Client: The target is a DUF985 domain-containing protein: MPLTAEQIIEMLELSPHPEGGHYRQTWAADAPEGTRPAGTCIYFLLKAGEQSHWHRVDAAEIWLWHAGAPLVLSLSATDEGPKQDLPLGPDLAAGERPQLVVPPGHWQAARSTGDWTLVSCTVSPGFRFEGFTLAPPEFDIP

The starting antibody Fv, numbered sequentially along each chain, is: VH: QVQLVQSGAEVKKPGASVKVSCKAFGYTFTYYDIHWVRQAPGQGLEWVGWISPDSGKTNYAQKFQGRVTMTRDTSISTAYMELSRLRSDDTAVYYCARLEPEMKLLSIWGQGTMVTVSS VL: DIQMTQSPSSVSASVGDRVTIACRASESKLIFVNWYQQRPGKAPQLLIYANMFLQSGVPSRFSGSGSGTDFTLTINSLQPEDFATYYCQQASKEPVTFGGGTKLEIK

This is the structural model for those sequences.
């Protein structure tokens, strides 16, 4: 029997993320106090009907597919687009890729194509709150 | 289900020490830092410091350096804050809270421990 | 450390009123603020995170806004249970720091 999203959230101890979905930081590289870590990593889960809302970070982010349905990762270098929709998933023959890179400062958004998708996201150099921009709820890139 | 449960109220004399415990339930204790925040009667929230349950690393507010010690016992999912050389102005409710690291938000708070320092 | 200045320190209002509480950061590049509600005799509880997002279970009469150094919490149509103290907390740099609080009292 496949796991439900709710079971995965409980088993991996995931919490809601401001962008949408559920996450937990699993690793941050050691760094002296007041300095930026070389990298960070989270688990991230999106359910049917949820979105990772348009956001950007001041560092490269890698999305790594683990389980569930394929995910659509939407990217744009500009506020105006057009966006590029990329399939994150395991089916190489269908053009899916299990690993996708978001360049620093690019807008990104995501949605699952099924009941749920489980990924990891890395940020290098590591995630910092002052480098994170979350768009207002009404913001969309065509 | 997820909660932090603190030890009971304490009454102490000036010069004594107090050790407050904070036991975690419903989550993996080592995944999140524990912050300590106090509130004197009728006053606002004052940050005391944090401890990483995973590494044992601590960071204390300058005001408390030399008087506060934060420890933990991962086998019983419990954090501790000890404050020494108590004075009457240390009278406060002491809270522990769990920090969510990416958003730096204190989503789960203990019920608080009243520490009264009087002669 | 980032200083957070809340105003007013207290406000007296009636059920049904609209109230706005302000929070100003000492640095111009502050991105996100969290808001907590503390009822008398209780621990603080998370109300709003990342400037504007409601924690699960928080009524829609609460809203947050702001950017840069200036952030606000607004309560539309006050209810009896809203009479409490409200704290902002910056979420941008260590150590986390709190505003001085705003006590909302019944008129």

Consultant: The structures are predicted, and every statement about binding is inferred from them rather than measured.

Client: What does light L30K, in CDR-L1, do?

Consultant: Predicted affinity increases greatly. The leucine has no lasting contact with the target, whereas the lysine hydrogen bonds to target T133 and to the backbone of target F132. Its long, amine-tipped side chain probably reaches polar groups that leucine cannot use, which seems to outweigh light I31 losing its contact with target E130. This variant becomes the baseline.

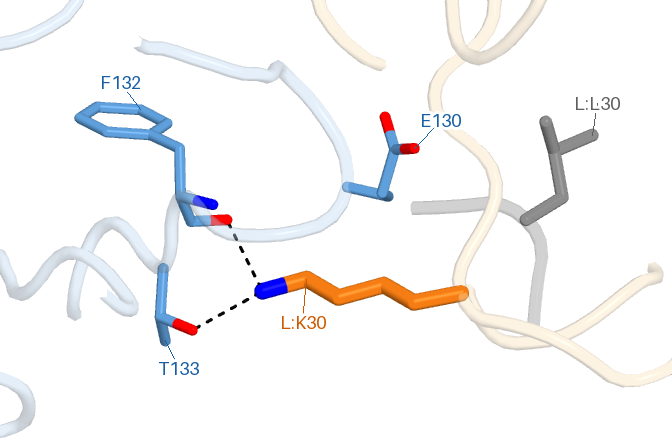
Light L30K is shown with the old side chain in gray, the new one in orange, and target E130, F132 and T133 in blue. The close-ups each come from a single predicted structure, whose polar contacts are dashed; the discussion ignores those that don't recur across predictions.

Client: What about heavy L105K/light F53W?

Consultant: The pair comes out ahead in the prediction, and both mutations are kept. In CDR-L2, light F53 rests against target P18 and L134, and the larger tryptophan also reaches target F129. Heavy 105, in CDR-H3, makes no consistent target contact as either residue. The added packing is a plausible cause, but the two mutations arrive together, so neither can take the credit.

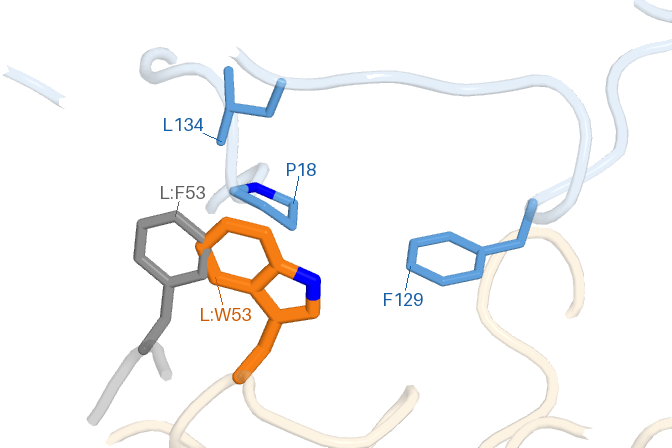
Light F53W is shown with target P18, F129 and L134.

Client: How does heavy N59Q/light W53M fare?

Consultant: It is expected to be a weaker binder, so the baseline stays. In CDR-H2, heavy N59 hydrogen bonds to target E33, while the longer glutamine only leans against it. Methionine at light 53 keeps target P18 but gives up F129 and L134. Either loss could contribute, and this variant does not separate them.

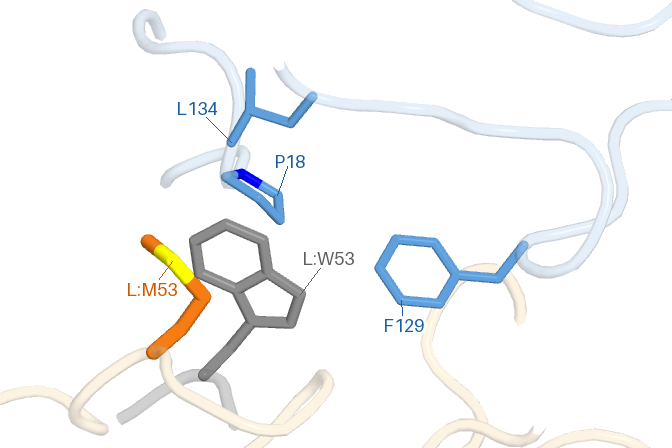
Light W53M appears beside target P18, F129 and L134.

Client: And heavy Y31H/N59K?

Consultant: That falls far behind in the prediction and is dropped. In the baseline, heavy Y31 of CDR-H1 lies against target E13 and R24, and heavy N59 bonds to target E33. The variant cannot be placed reliably on the target, so its contacts are unknown. Histidine offers less packing surface than tyrosine, and any attraction between lysine and that target E33 is apparently not enough to carry the pair.

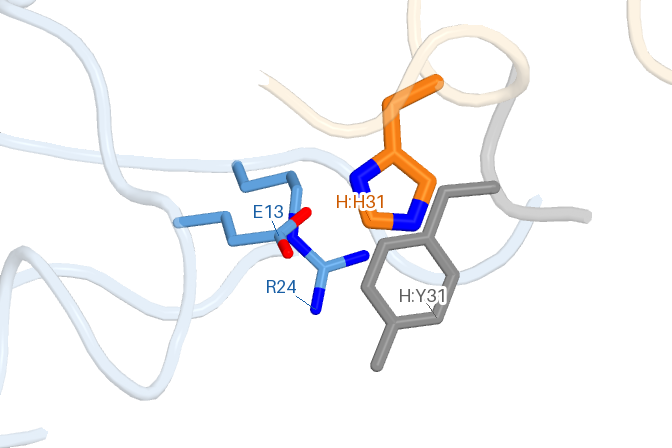
Heavy Y31H is drawn with target E13 and R24.

Client: What happens with heavy M103F, in CDR-H3?

Consultant: Predicted affinity decreases sharply, and the methionine stays. Heavy M103 touches target P18 and F129, both nonpolar, while the phenylalanine variant has no trustworthy bound arrangement. Phenylalanine is hydrophobic too, so the difficulty may be fitting a rigid ring in place of a flexible chain in the loop as it stands.

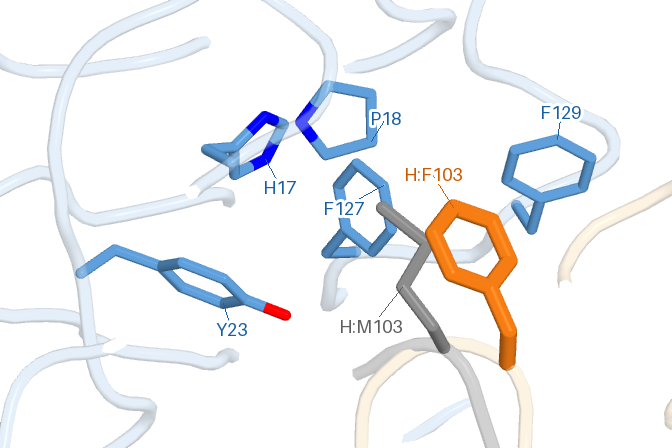
Heavy M103F is laid onto the earlier design's pose, with target H17, P18, Y23, F127 and F129.

Client: What about its neighbour, heavy E102L?

Consultant: This is expected to be a much weaker binder and is not kept. Heavy E102 hydrogen bonds to target H17 and lies against target Y23 and F127. With leucine, the antibody's placement is uncertain. A leucine side chain could sit against rings but cannot hydrogen bond, which suggests that a polar partner for target H17 matters.

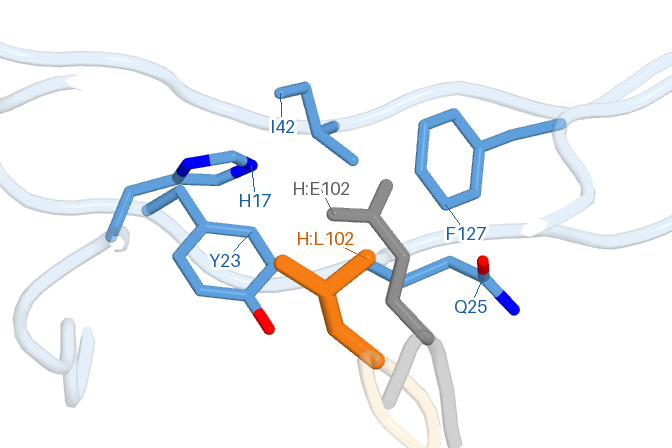
Heavy E102L is overlaid on the earlier design's pose, with target H17, Y23, Q25, I42 and F127.

Client: How does heavy Y27L, in CDR-H1, compare?

Consultant: It comes out far behind in the prediction, so the tyrosine remains. Both residues only graze target E13, and the contacts do not explain the result. The tyrosine might support the shape of its own loop.

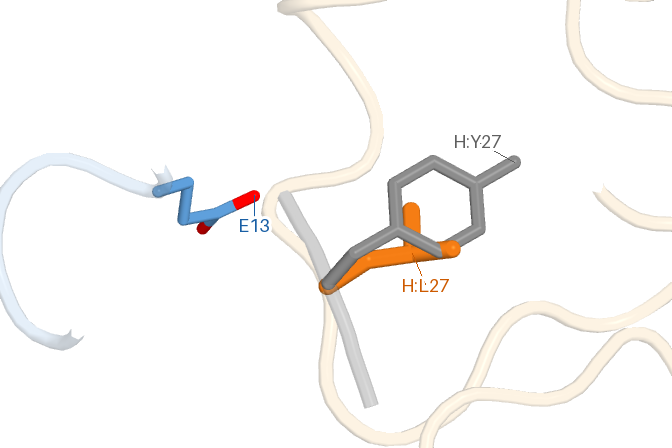
Heavy Y27L is shown near target E13.

Client: What does light F32A do in CDR-L1?

Consultant: Predicted affinity increases, and the mutation joins the baseline. Light F32 contacts target F129 and E130, while alanine keeps only F129. Meanwhile heavy M103 trades target F129 for F132. Removing the ring may give this aromatic part of the target more room to settle against the antibody.

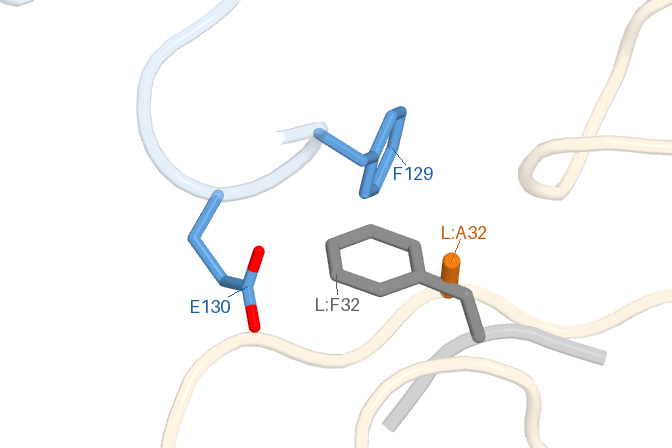
Light F32A appears with target F129 and E130.

Client: And light W53Q?

Consultant: It is expected to be a stronger binder and is carried forward. In the current baseline the tryptophan touches target P18 and L134, and glutamine retains only P18. Elsewhere, heavy P101 gains a backbone hydrogen bond to target Y23, and heavy M103 regains target F129. A slimmer residue here may let CDR-H3 seat better, and the contact with target L134 looks dispensable.

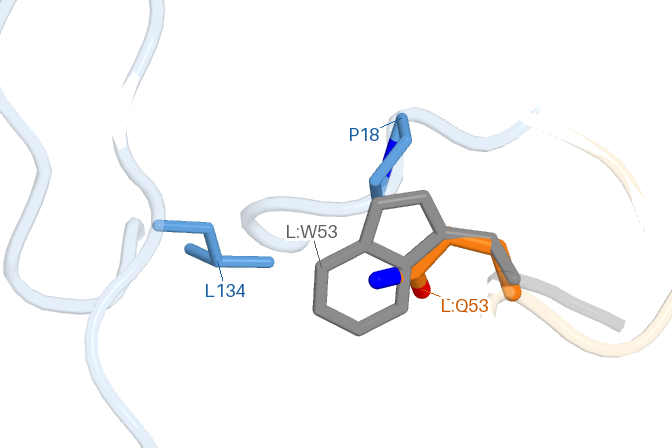
Light W53Q is drawn with target P18 and L134.

Client: What comes of heavy M103F/light Q53F?

Consultant: The prediction puts it far behind, and neither mutation is kept. Heavy M103 now nestles among target P18, F127, F129 and F132, while light Q53 touches target P18. The variant gives no dependable pose to compare. Two new rings near the same proline could crowd it, but this pair alone cannot show which is responsible.

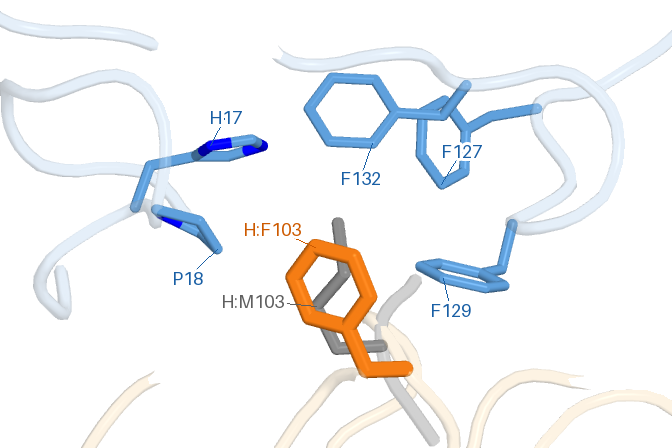
Heavy M103F is laid onto the earlier design's pose, with target H17, P18, F127, F129 and F132.

Client: What about heavy M103F alone on this baseline?

Consultant: Predicted affinity again decreases greatly, so the baseline holds. The ring keeps target P18, F127 and F129, adds H17 and Y23, and loses F132. The antibody also shifts, breaking the backbone hydrogen bond from heavy P101 to target Y23 and the contact of light A50 with target F129. In this setting, the ring seems to fit only at its neighbours' expense.

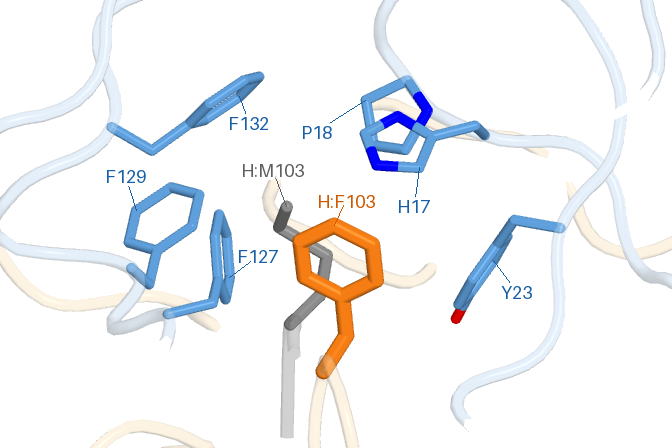
Heavy M103F is shown among target H17, P18, Y23, F127, F129 and F132.

Client: And heavy M103W?

Consultant: It is expected to be a far weaker binder and is set aside. No reliable pose emerges to replace the methionine's fit against target P18, F127, F129 and F132. Tryptophan is plausibly too bulky for that space.

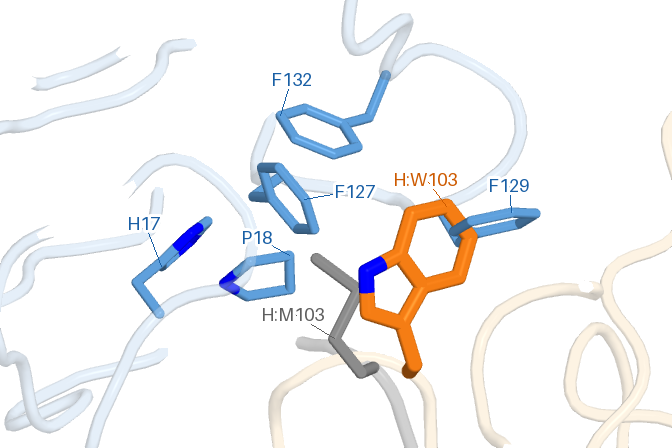
Heavy M103W is overlaid on the earlier design's pose, with target H17, P18, F127, F129 and F132.

Client: What does the framework mutation light Y49R do?

Consultant: It brings a large decrease in predicted affinity, so the tyrosine stays. Light Y49 sits against target P18, and the arginine variant has no well-defined placement. Aromatic faces pack well on proline rings, and a flexible, charged side chain is probably a poor substitute.

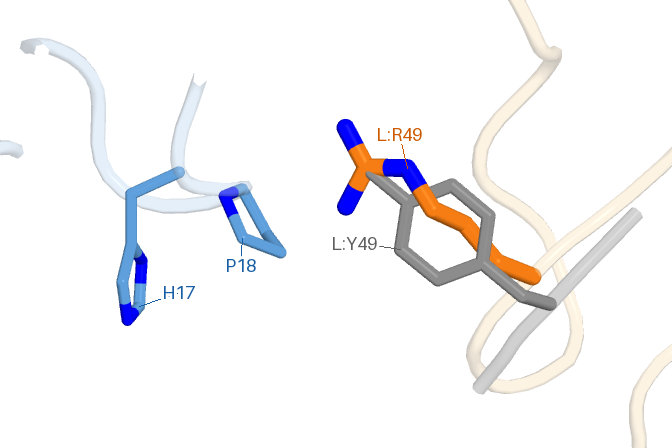
Light Y49R is laid onto the earlier design's pose, with target H17 and P18.

Client: How about heavy M103Q?

Consultant: It lands far behind in the prediction and is not adopted. Its position on the target is unresolved, so no new contacts can be described. Glutamine resembles methionine in length and flexibility, which suggests that its polar amide suits the cluster of target P18, F127, F129 and F132 poorly.

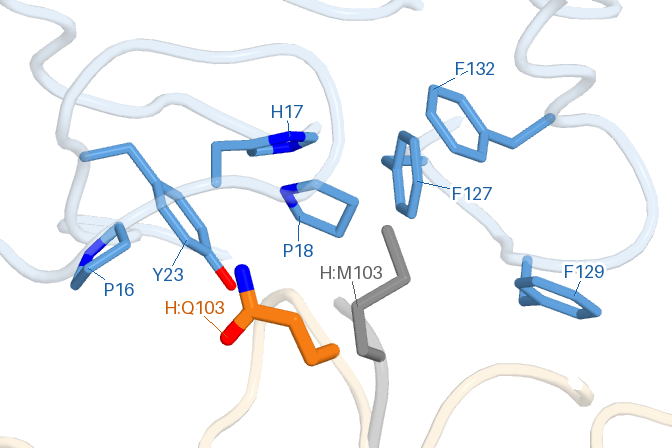
Heavy M103Q is overlaid on the earlier design's pose, with target residues including P18, F127, F129 and F132.

Client: What happens with heavy M103F/S107E?

Consultant: This pair comes out ahead in the prediction and becomes the baseline. As before, the ring keeps target P18, F127 and F129 and exchanges F132 for H17 and Y23. Heavy E100 now rests against target Y23 and hydrogen bonds to it, while the bonds from heavy N59 to target E33 and from heavy P101 to target Y23 disappear.

Heavy M103F alone falls far behind the same baseline, so heavy S107E makes the difference when the ring is present. Yet this CDR-H3 position has no persistent target contact as serine or glutamate. It may act indirectly, adjusting the loop to accommodate the ring. Its effect without the phenylalanine is unknown.

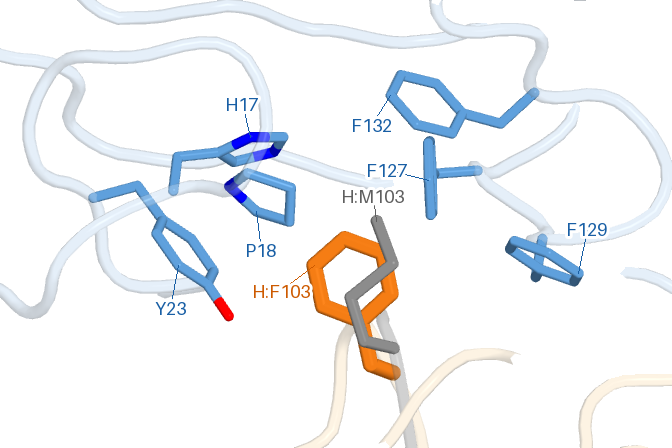
Heavy M103F appears with target H17, P18, Y23, F127, F129 and F132.

Client: And heavy E102Y?

Consultant: Predicted affinity is essentially unchanged, and the baseline keeps glutamate. Tyrosine preserves the hydrogen bond to target H17 and the contacts with Y23 and F127, and adds packing against target H17, Q25 and I42. That extra surface brings no evident gain. Taken with the leucine variant, this points to the hydrogen bond as the feature that matters, more than charge or size.

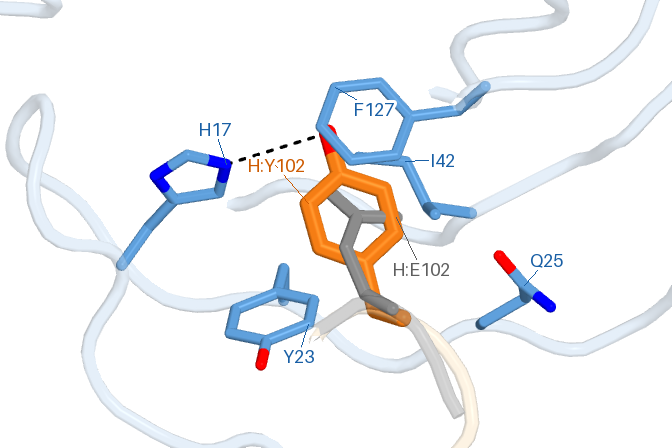
Heavy E102Y is drawn with target H17, Y23, Q25, I42 and F127.

Client: Which design is best overall?

Consultant: The one carrying heavy M103F/L105K/S107E and light L30K/F32A/F53Q. It is expected to be a much stronger binder than the start, and its interface is modelled with confidence. Its sequence is: VH: QVQLVQSGAEVKKPGASVKVSCKAFGYTFTYYDIHWVRQAPGQGLEWVGWISPDSGKTNYAQKFQGRVTMTRDTSISTAYMELSRLRSDDTAVYYCARLEPEFKKLEIWGQGTMVTVSS VL: DIQMTQSPSSVSASVGDRVTIACRASESKKIAVNWYQQRPGKAPQLLIYANMQLQSGVPSRFSGSGSGTDFTLTINSLQPEDFATYYCQQASKEPVTFGGGTKLEIK

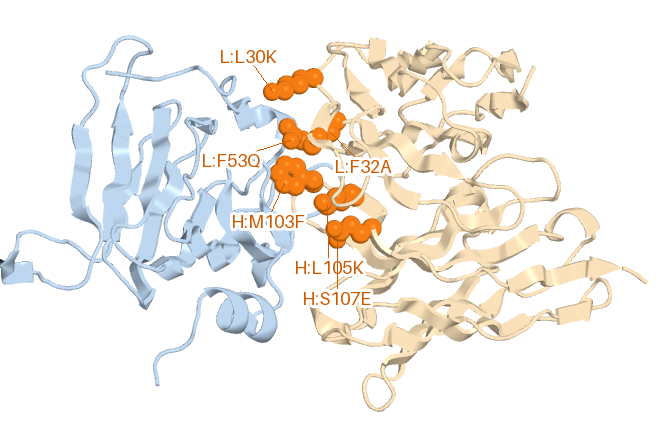
The whole final complex shows the target in pale blue and the binder in pale orange, with side chains that differ from the start as orange spheres.

Client: What does this target want from a binder?

Consultant: The predictions favor a CDR-H3 seated against target H17, P18, Y23, F127 and F129. Heavy 102 does best with a side chain that can hydrogen bond to target H17, either glutamate or tyrosine. Heavy 103 suits a hydrophobic residue of limited size: methionine, or phenylalanine when accompanied by heavy E107. Beside them, heavy E100 bonds to target Y23 and heavy P101 touches target Q25.

On the light chain, they favor lysine at 30, which ends up bonding to the backbone of target E130 and F132, and a small residue at 32 against target F129. Target P18 is well served by light Y49 and Q53. In CDR-H1, the best design retains heavy T28 bonding to target E13, and heavy Y31 against target E13 and R24.

The predictions argue against leucine at heavy 27 or 102, arginine at light 49, and tryptophan, glutamine or an unsupported phenylalanine at heavy 103. They also disfavor heavy Y31H/N59K and heavy N59Q/light W53M as pairs. Overall, they favor well-placed hydrogen bonds and side chains that fit their neighbours over added bulk.